Improving an antibody against a TetR/AcrR family regulator

The target is a TetR/AcrR family transcriptional regulator from Rhodococcus. The site is a largely helical surface where acidic and basic side chains mix with hydrophobic ones.

Target sequence: MRGVEDEAGVPHGSARHYFENARGLIVEVVRHLLDGDLPRPGETPKQQVARWLGPESGRTRARYELIIASFHDPDLAVELVRGRDRFVDILVERGMTSSDATELVAALDGLVLDALLCRQAPETLDPEQTFKRFGAKFP

The starting binder is an antibody Fv, numbered sequentially along each chain: VH: EVQLVESGAEVKKPGSSVKVSCKASGGSFSDYGISWVRQAPGQGLEWMGRINPATGATRYAQKFQGRVTITADESTSTAYMELSSLRSEDTAVYYCARLEFLGVTRPKMYWGQGTTVTVSS VL: QSALTQPASVSGSLGQSVTISCTGTSSDTGRYVIKSWYQQHPGKAPNLMIYDTDRASGVSNRFSGSKSGNTASLTISGLQAEDEADYYCSSLDDDGRQVFGGGTKLTVL

Predicted complex (target, then binder):
């Protein structure tokens, strides 16, 4: 709890009350962040990844930090799973099976996370080309 | 705003085929799938299938596999559902529908007006 | 099997609350996920009310959805006469096929 207080910039000992009283606001902030991850009209997978790693890389980094935090916060975990499920739902509505869509989303997360870690230039990534060698199809 | 406009009512004989169209306007035609759902008189909803307009990929309900063909024409923003070997049990209202997500917690669904298909001898 | 079970009918008085249940089968190899609830008035196309547990755009906050395991519930509070309709749940199976429940007729007393 003290580490959370330091990260949030609040006085020591107050984070438990602040965290509990602001829980609804945190959920809404998470939902707003996750809305940005949804595919945009006409956007290719290459363009999506370039956006996530370029102009929106701050949001993408924040999402991975929230995923780690969710291991100890069930309400946060519910919201992160909801956002991931919506992306999966979009792929299924585009004709993928549920299992293929789930695996593709997981694989895209791996590619994005690795690119952030290695500071890979966004324009060098082409998820359709990268996964084509493994027989995957993007919708 | 997305709108779905279906073709007009049809009267068909048993053993024939019917092809219902669904023209989409507003939004991007290829970004979301189009589903077909039917409802016989006094009965519940039956999902028939879905197409990805961008790739042409389809998924059909097992009940209709082999009799239904769903296609899409990006140039006209129109999806089609063709049902062959018609029987009297195929008498129903046929809807096209599109589910879009305006945000993670903001689903929006659009429906056509429905096309009545009557199969009678 | 992806059959969804709903009660054939439910009833409630004006101003009360009613809950409609929907139970699907589960599979060790995949997830049947109850995804949506639809309202249908006679002679009209269905209307999406709830997706997962979220209200669709334009739907009154009197409608709420919840899920636990392979069961989903639609709750309608403050019943009004216009809530009298047929209600369908829907799920996706492991292959991405959609399935509707048999429907529940809501009568407002």
């Amino acid at each position: 709890m003290r580490g959370v207080e330091d990260e949030a910039g609040v006085p020591h000992g107050s984070a438990r009350h602040y965290f509990e009283n602001a829980r609804g606001l945190i959920v809404e902030v998470v939902r707003h962040l996750l809305d940005g991850d949804l595919p945009r009209p006409g956007e290719t997978p290459k363009q999506q990844v370039a956006r996530w790693l370029g102009p929106e890389s701050g949001r993408t980094r924040a999402r991975y930090e929230l995923i780690i935090a969710s291991f100890h916060d069930p309400d946060l975990a519910v919201e992160l799973v909801r956002g991931r499920d919506r992306f999966v739902d979009i792929l299924v509505e585009r004709g993928m099976t549920s299992s293929d869509a789930t695996e593709l989303v997981a694989a895209l997360d791996g590619l994005v996370l690795d690119a952030l870690l290695c500071r890979q230039a966004p324009e060098t990534l082409d998820p359709e080309q990268t996964f084509k060698r493994f027989g995957a199809k993007f919708p | 705003e997305v709108q779905l406009v279906e073709s007009g009512a049809e009267v068909k004989k048993p053993g024939s085929s019917v092809k219902v169209s669904c023209k989409a306007s507003g939004g991007s035609f290829s970004d979301y799938g189009i589903s077909w759902v039917r409802q016989a008189p006094g009965q519940g909803l039956e999902w028939m299938g879905r197409i990805n307009p961008a790739t042409g990929a389809t998924r059909y309900a097992q009940k209709f596999q082999g009799r239904v063909t769903i296609t899409a024409d990006e140039s006209t923003s129109t999806a089609y559902m063709e049902l062959s070997s018609l029987r009297s049990e195929d008498t129903a209202v046929y809807y096209c529908a599109r589910l879009e997500f305006l945000g993670v917690t903001r689903p929006k669904m659009y429906w056509g007006q429905g096309t009545t298909v009557t199969v009678s001898s | 099997q992806s059959a969804l079970t709903q009660p054939a009918s439910v009833s409630g008085s004006l101003g009360q609350s009613v809950t409609i249940s929907c139970t699907g089968t589960s599979s060790d190899t995949g997830r049947y996920v109850i995804k949506s609830w639809y309202q249908q008035h006679p002679g009209k196309a269905p209307n999406l009310m709830i997706y997962d547990t979220d209200r669709a755009s334009g739907v009154s906050n009197r409608f709420s959805g919840s899920k636990s395991g392979n069961t989903a519930s639609l709750t309608i509070s403050g019943l009004q006469a216009e809530d009298e309709a047929d209600y369908y749940c829907s799920s996706l199976d492991d292959d991405g096929r959609q399935v509707f429940g048999g429907g529940t007729k809501l009568t407002v007393l």

Nothing here comes from an assay; structures and effects on binding alike are computed.

At the start, heavy-chain F101 and V104 rest against the target's helices, and heavy-chain R106 pairs with target D35. Light-chain K35 and Y51 engage target D89, while light-chain D52 and D54 meet the target's arginines. Each round modifies the running best, initially this design.

Is predicted binding diminished in the variant with heavy-chain R50N and R59S?

Prediction: Yes, greatly diminished. Heavy-chain R50 hydrogen-bonds to the backbone of target V92 and E93, whereas R59 only grazes target G95 and T97. Asparagine may be too short to keep those bonds, but the variant cannot be placed reliably on the target, and either replacement could be responsible.

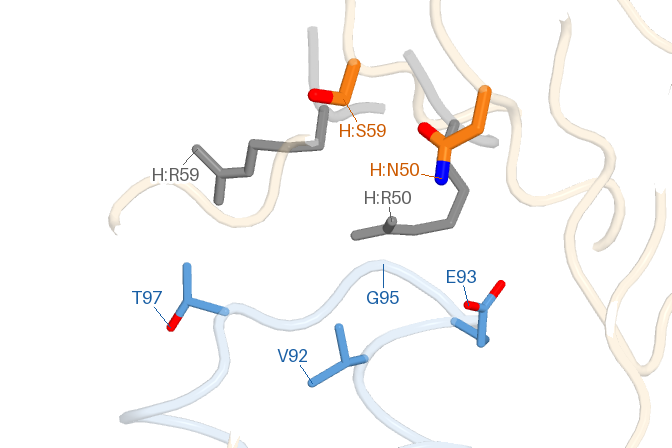
Heavy-chain R50N and R59S near target V92, E93, G95 and T97, with old side chains gray, new ones orange and target residues blue. These views use one predicted model apiece and draw its polar contacts as dashes; only those that persist from model to model count as bonds in the text.

Are heavy-chain Y32F and light-chain Y51H likely to strengthen binding?

Prediction: No, they probably weaken it severely. Heavy-chain Y32 leans on target I90, and light-chain Y51, a framework residue, lies against target R86 and hydrogen-bonds to D89. Phenylalanine drops a hydroxyl and histidine shortens the reach, though no dependable structure shows which matters.

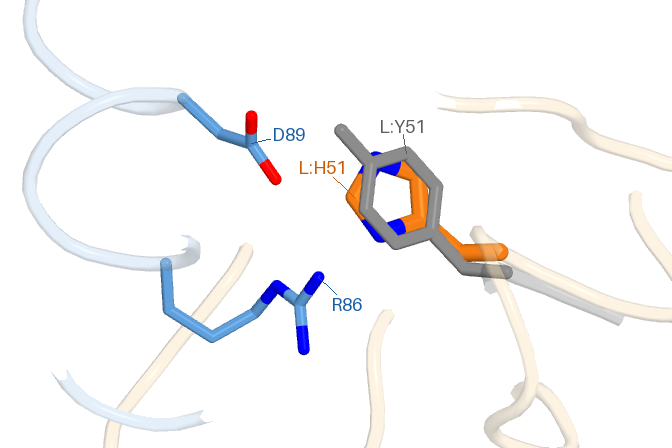
Light-chain Y51H, overlaid on the earlier pose, beside target R86 and D89.

Do light-chain D93Y and G96K compromise modelled binding relative to the running best?

Prediction: Yes, badly. In CDR-L3, the backbone of D93 bonds to target S98, and G96 skims target V92 and M96 through S98. Bulkier residues might crowd this close approach, but the resulting arrangement is uncertain.

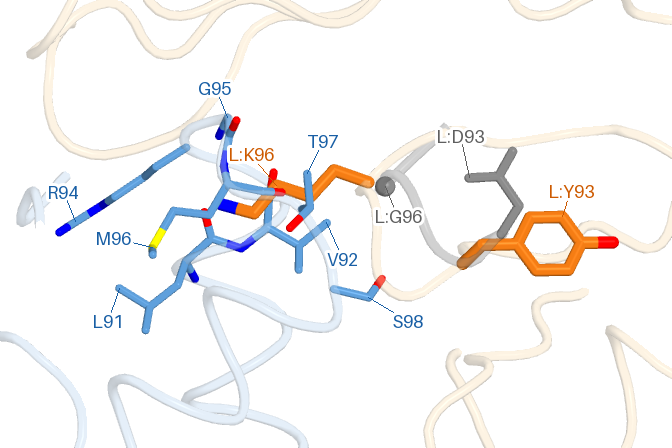
Light-chain G96K and D93Y, overlaid on the earlier pose, near target V92 and R94 through S98.

Any expected binding penalty from heavy-chain G103L and light-chain G96I?

Prediction: Yes, a large penalty. Heavy-chain G103, in CDR-H3, sits at the edge of target D35 and L38. Glycine fits tight spaces and unusual backbone turns, so replacing one in each loop may distort them; no trustworthy pose is available to check.

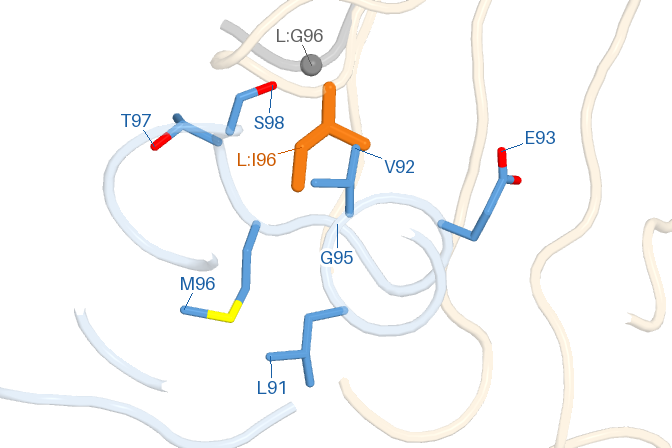
Light-chain G96I, overlaid on the earlier pose, near target V92 and G95 through S98.

Do heavy-chain Y32A and S35D compromise predicted recognition of the target?

Prediction: Yes, recognition is severely compromised. Alanine removes the ring that meets target I90, and aspartate puts a negative charge where serine brushes target E93. With no clear placement for the variant, lost packing and repulsion remain plausible guesses.

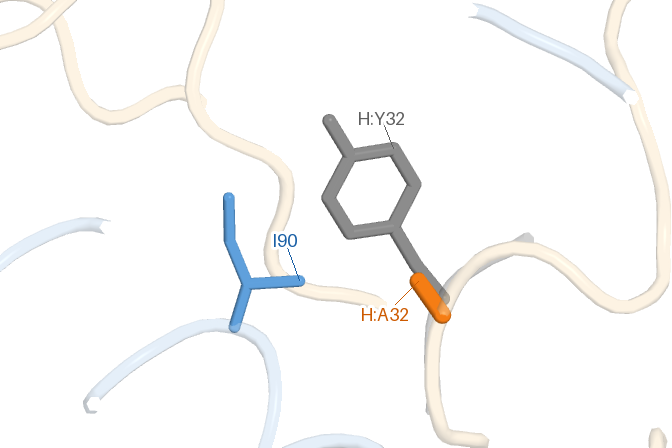
Heavy-chain Y32A beside target I90.

Give a verdict on heavy-chain R59S with light-chain Y51E: tighter, looser, or the same modelled binding?

Prediction: Much looser. Glutamate replaces a hydrogen-bond partner of target D89 with a like charge, which may repel it. The geometry is unresolved, however, and heavy-chain R59S, shared with the first round, could also contribute.

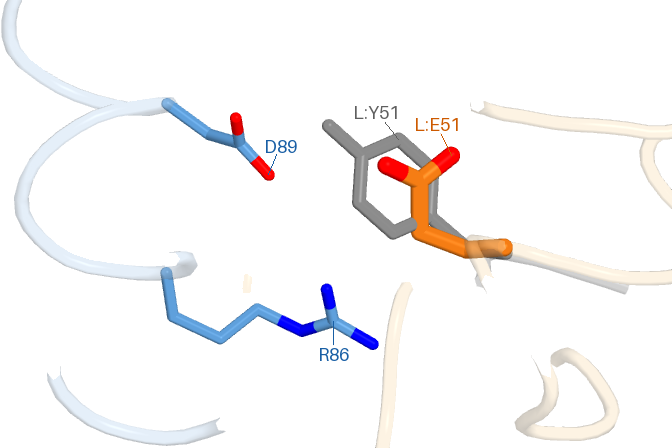
Light-chain Y51E beside target R86 and D89.

Is computed binding diminished in the variant with heavy-chain T105E and light-chain G96E?

Prediction: Yes, sharply diminished. Heavy-chain T105 touches target R31 and R82, so an acid looks attractive there. Crowding at light-chain position 96 might outweigh any attraction, but no settled pose separates the effects.

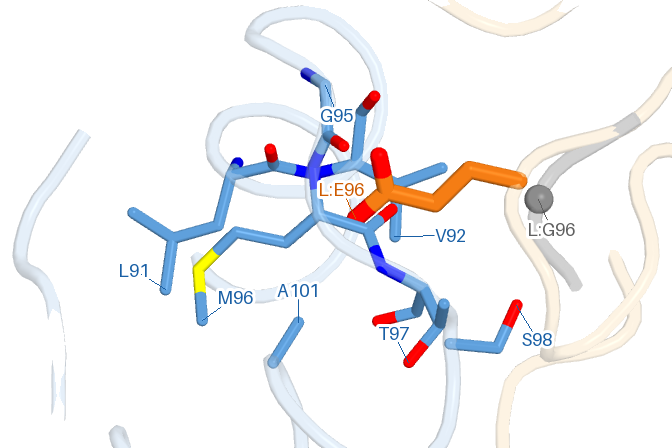
Light-chain G96E, overlaid on the earlier pose, near target V92, M96, T97 and S98.

Are light-chain T53E and D54E likely to strengthen binding?

Prediction: No, they probably weaken it. In CDR-L2, D54 forms salt bridges with target R82 and R86, while T53 hardly reaches R82. Glutamate's extra length may spoil that fit, although its placement is unclear. The starting design remains the running best.

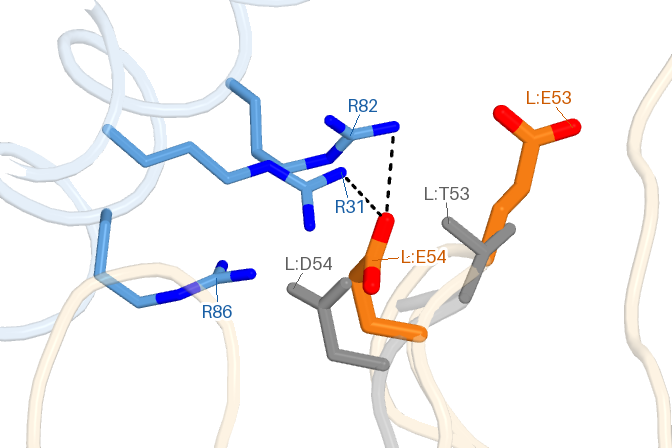
Light-chain D54E and T53E near target R31, R82 and R86.

Do heavy-chain G33A and N52Y compromise predicted binding relative to the running best?

Prediction: No, they are a large improvement, and both carry forward. Alanine's methyl group settles against target E93, which glycine only grazed. Tyrosine, like asparagine, lies against target R94, but now hydrogen-bonds to its side chain instead of its backbone. Heavy-chain A54 and T55 also gain contact with target P139 and F138, respectively.

This broader packing seems to outweigh the loss of heavy-chain Y32's contact with target I90 and of hydrogen bonds from heavy-chain D31 and R50 to target R94 and E93. Neither replacement can be credited alone.

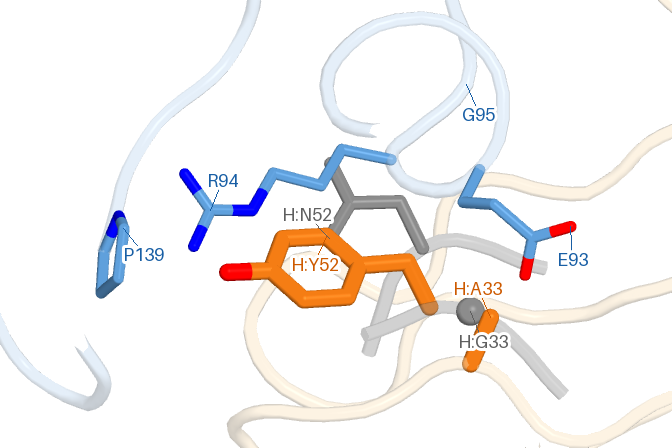
Heavy-chain N52Y and G33A near target E93, R94, G95 and P139.

Any modelled binding penalty from light-chain D93H and G96N?

Prediction: None to speak of, and no bonus either, so neither is kept. Light-chain N96 rests on target V92 and bonds to the backbone of G95 and M96. However, light-chain H93 loses the bond to target S98, and heavy-chain R50 and R59 lose theirs to the target backbone. Gains and losses apparently cancel.

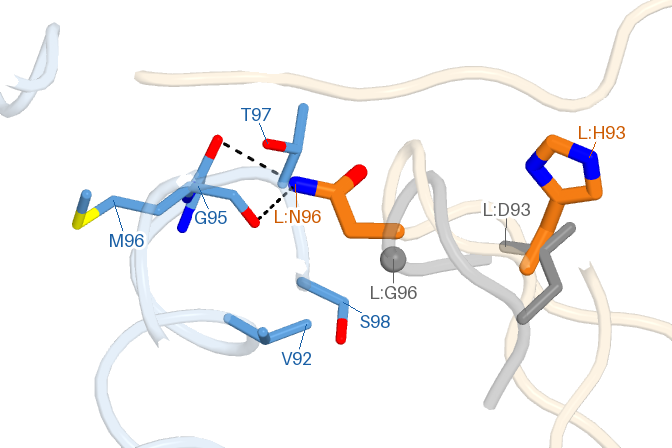
Light-chain G96N and D93H near target V92 and G95 through S98.

Do heavy-chain T105N and light-chain G96Y compromise computed recognition of the target?

Prediction: Yes, greatly. In the running best, heavy-chain T105 hydrogen-bonds to target D35. Asparagine may disturb that bond, and tyrosine may be too bulky for the glycine's niche, but the variant finds no reliable pose.

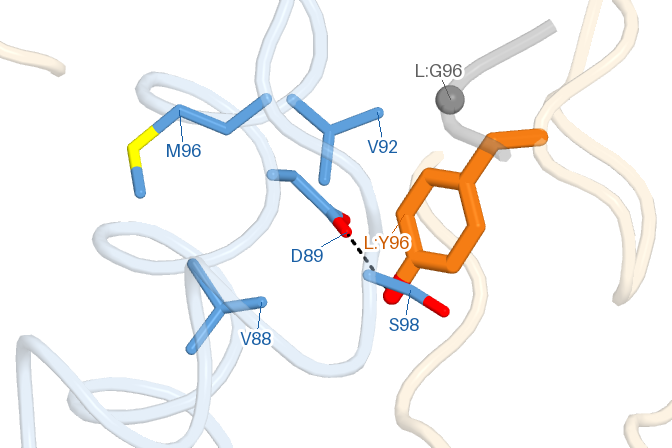
Light-chain G96Y near target V88, D89, V92, M96 and S98.

Give a verdict on heavy-chain P107T with light-chain Q98R: tighter, looser, or the same predicted binding?

Prediction: Tighter, and both join the running best. Threonine's hydroxyl bonds to target R86, which proline scarcely reached, and the backbone of heavy-chain G103 gains a bond to R86 too. Light-chain R98 forms a salt bridge with target E93, where glutamine had no lasting contact. Heavy-chain R50 now also pairs with E93, and heavy-chain L99 presses against it.

Satisfying these charged target residues plausibly repays the losses, which include light-chain Y51's packing and D54's salt bridge with target R86. Each replacement's share is unknown.

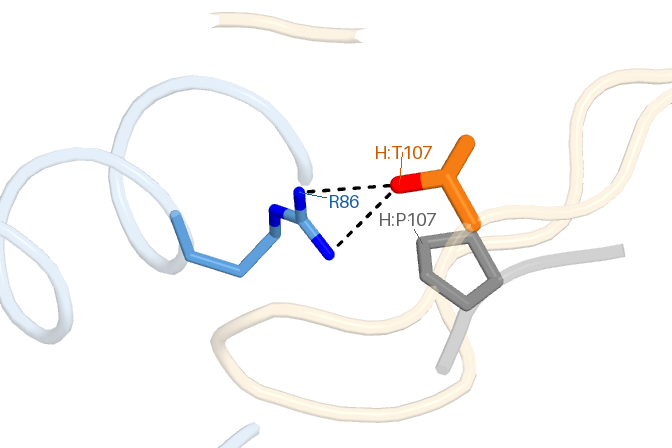
Heavy-chain P107T beside target R86.

Is expected binding diminished in the variant with heavy-chain D31R and light-chain Y51R?

Prediction: Yes, greatly diminished. Heavy-chain position 31 touches target P41 either way. Light-chain R51 gains salt bridges with target D89 and E93 but brings positive charge close to target R86. Meanwhile, heavy-chain T107 loses its bond to R86, and heavy-chain R50 and light-chain K35 lose their salt bridges. The new pairings appear to disrupt an established network.

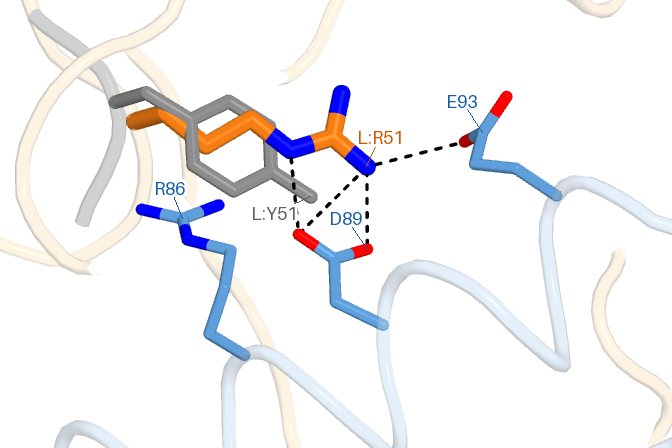
Light-chain Y51R near target R86, D89 and E93.

Are light-chain D52N and D95P likely to strengthen binding?

Prediction: No, they are probably neutral and are not kept. Asparagine turns a like-charge encounter with target D89 into a hydrogen bond, but light-chain Y51 loses its own bond to D89, perhaps an even trade. Proline, like the aspartate before it, only skirts target M96 through S98.

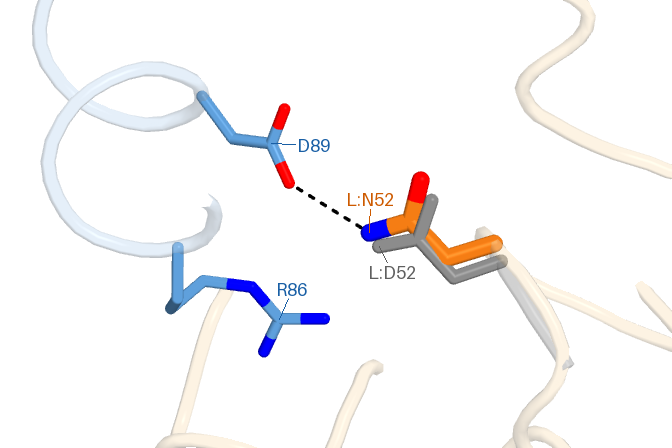
Light-chain D52N beside target R86 and D89.

Do heavy-chain D31Y and light-chain D95T compromise modelled binding relative to the running best?

Prediction: No, they roughly match it, and the running best stands. Tyrosine extends the contact with target P41 to G42 and P139, but heavy-chain Y52 loses its hydrogen bond to target R94, possibly offsetting the gain. Light-chain position 95 stays peripheral.

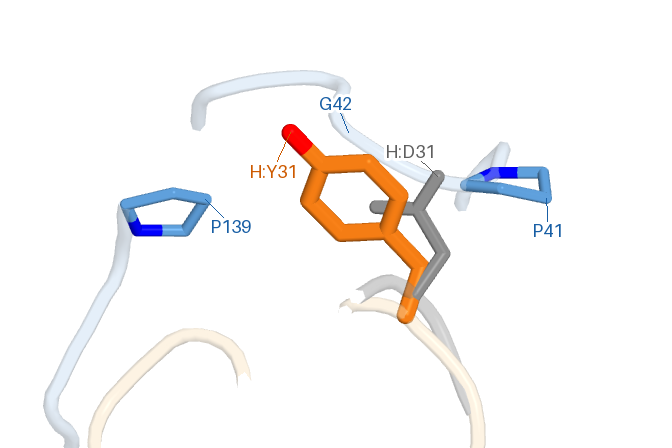
Heavy-chain D31Y near target P41, G42 and P139.

Any predicted binding penalty from light-chain T53W and G96Q?

Prediction: Yes, a penalty. Tryptophan lies against target R82, while glutamine contacts target M96 and T97 and bonds to the M96 backbone. Yet heavy-chain R50 loses its packing against target V92 and E93 and its salt bridge with E93, which may cost more than the additions bring.

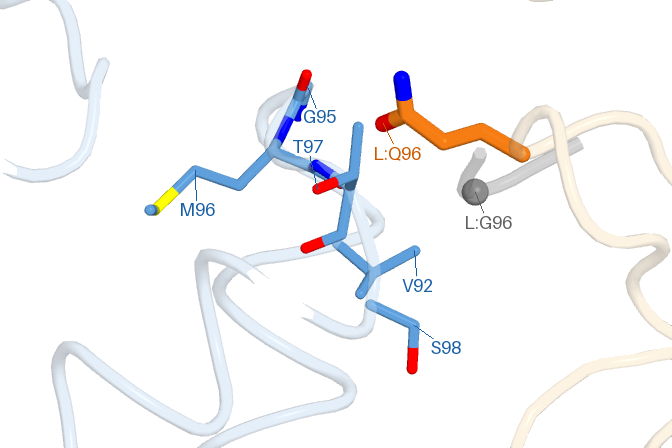
Light-chain G96Q near target V92 and G95 through S98.

The best design overall carries heavy-chain G33A, N52Y and P107T with light-chain Q98R. It is predicted to bind far better than the start, with a confidently modelled interface.

Final sequence: VH: EVQLVESGAEVKKPGSSVKVSCKASGGSFSDYAISWVRQAPGQGLEWMGRIYPATGATRYAQKFQGRVTITADESTSTAYMELSSLRSEDTAVYYCARLEFLGVTRTKMYWGQGTTVTVSS VL: QSALTQPASVSGSLGQSVTISCTGTSSDTGRYVIKSWYQQHPGKAPNLMIYDTDRASGVSNRFSGSKSGNTASLTISGLQAEDEADYYCSSLDDDGRRVFGGGTKLTVL

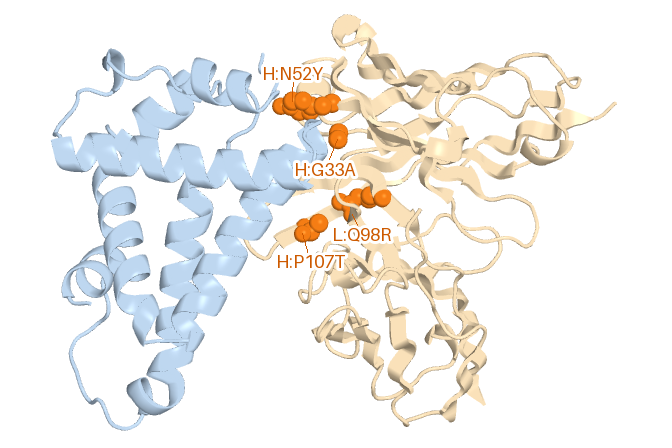
The final complex, with the target pale blue, the binder pale orange and side chains that differ from the start as orange spheres.

The predictions favor a binder that surrounds target R86, D89, E93 and R94 with suitable partners. For E93, that means arginines at heavy-chain 50 and light-chain 98, with nonpolar packing from heavy-chain A33 and L99. For R94, it means a hydrogen-bonding aromatic, tyrosine, at heavy-chain 52. R86 takes a small hydroxyl side chain at heavy-chain 107 and bonds from the CDR-H3 backbone, while D89 takes light-chain K35 and Y51. Hydrophobic heavy-chain F101 and V104, and heavy-chain R106 opposite target D35, also carry the modelled interface, though no round varies them.

The predictions also favor keeping tyrosine at light-chain 51, aspartate at light-chain 54 and glycine at light-chain 96, where only the asparagine variant holds level. Because replacements come in pairs, these preferences are inferences. They argue against bulk at that glycine, like charges beside target R86 or D89, and new contacts that displace heavy-chain R50 from target E93.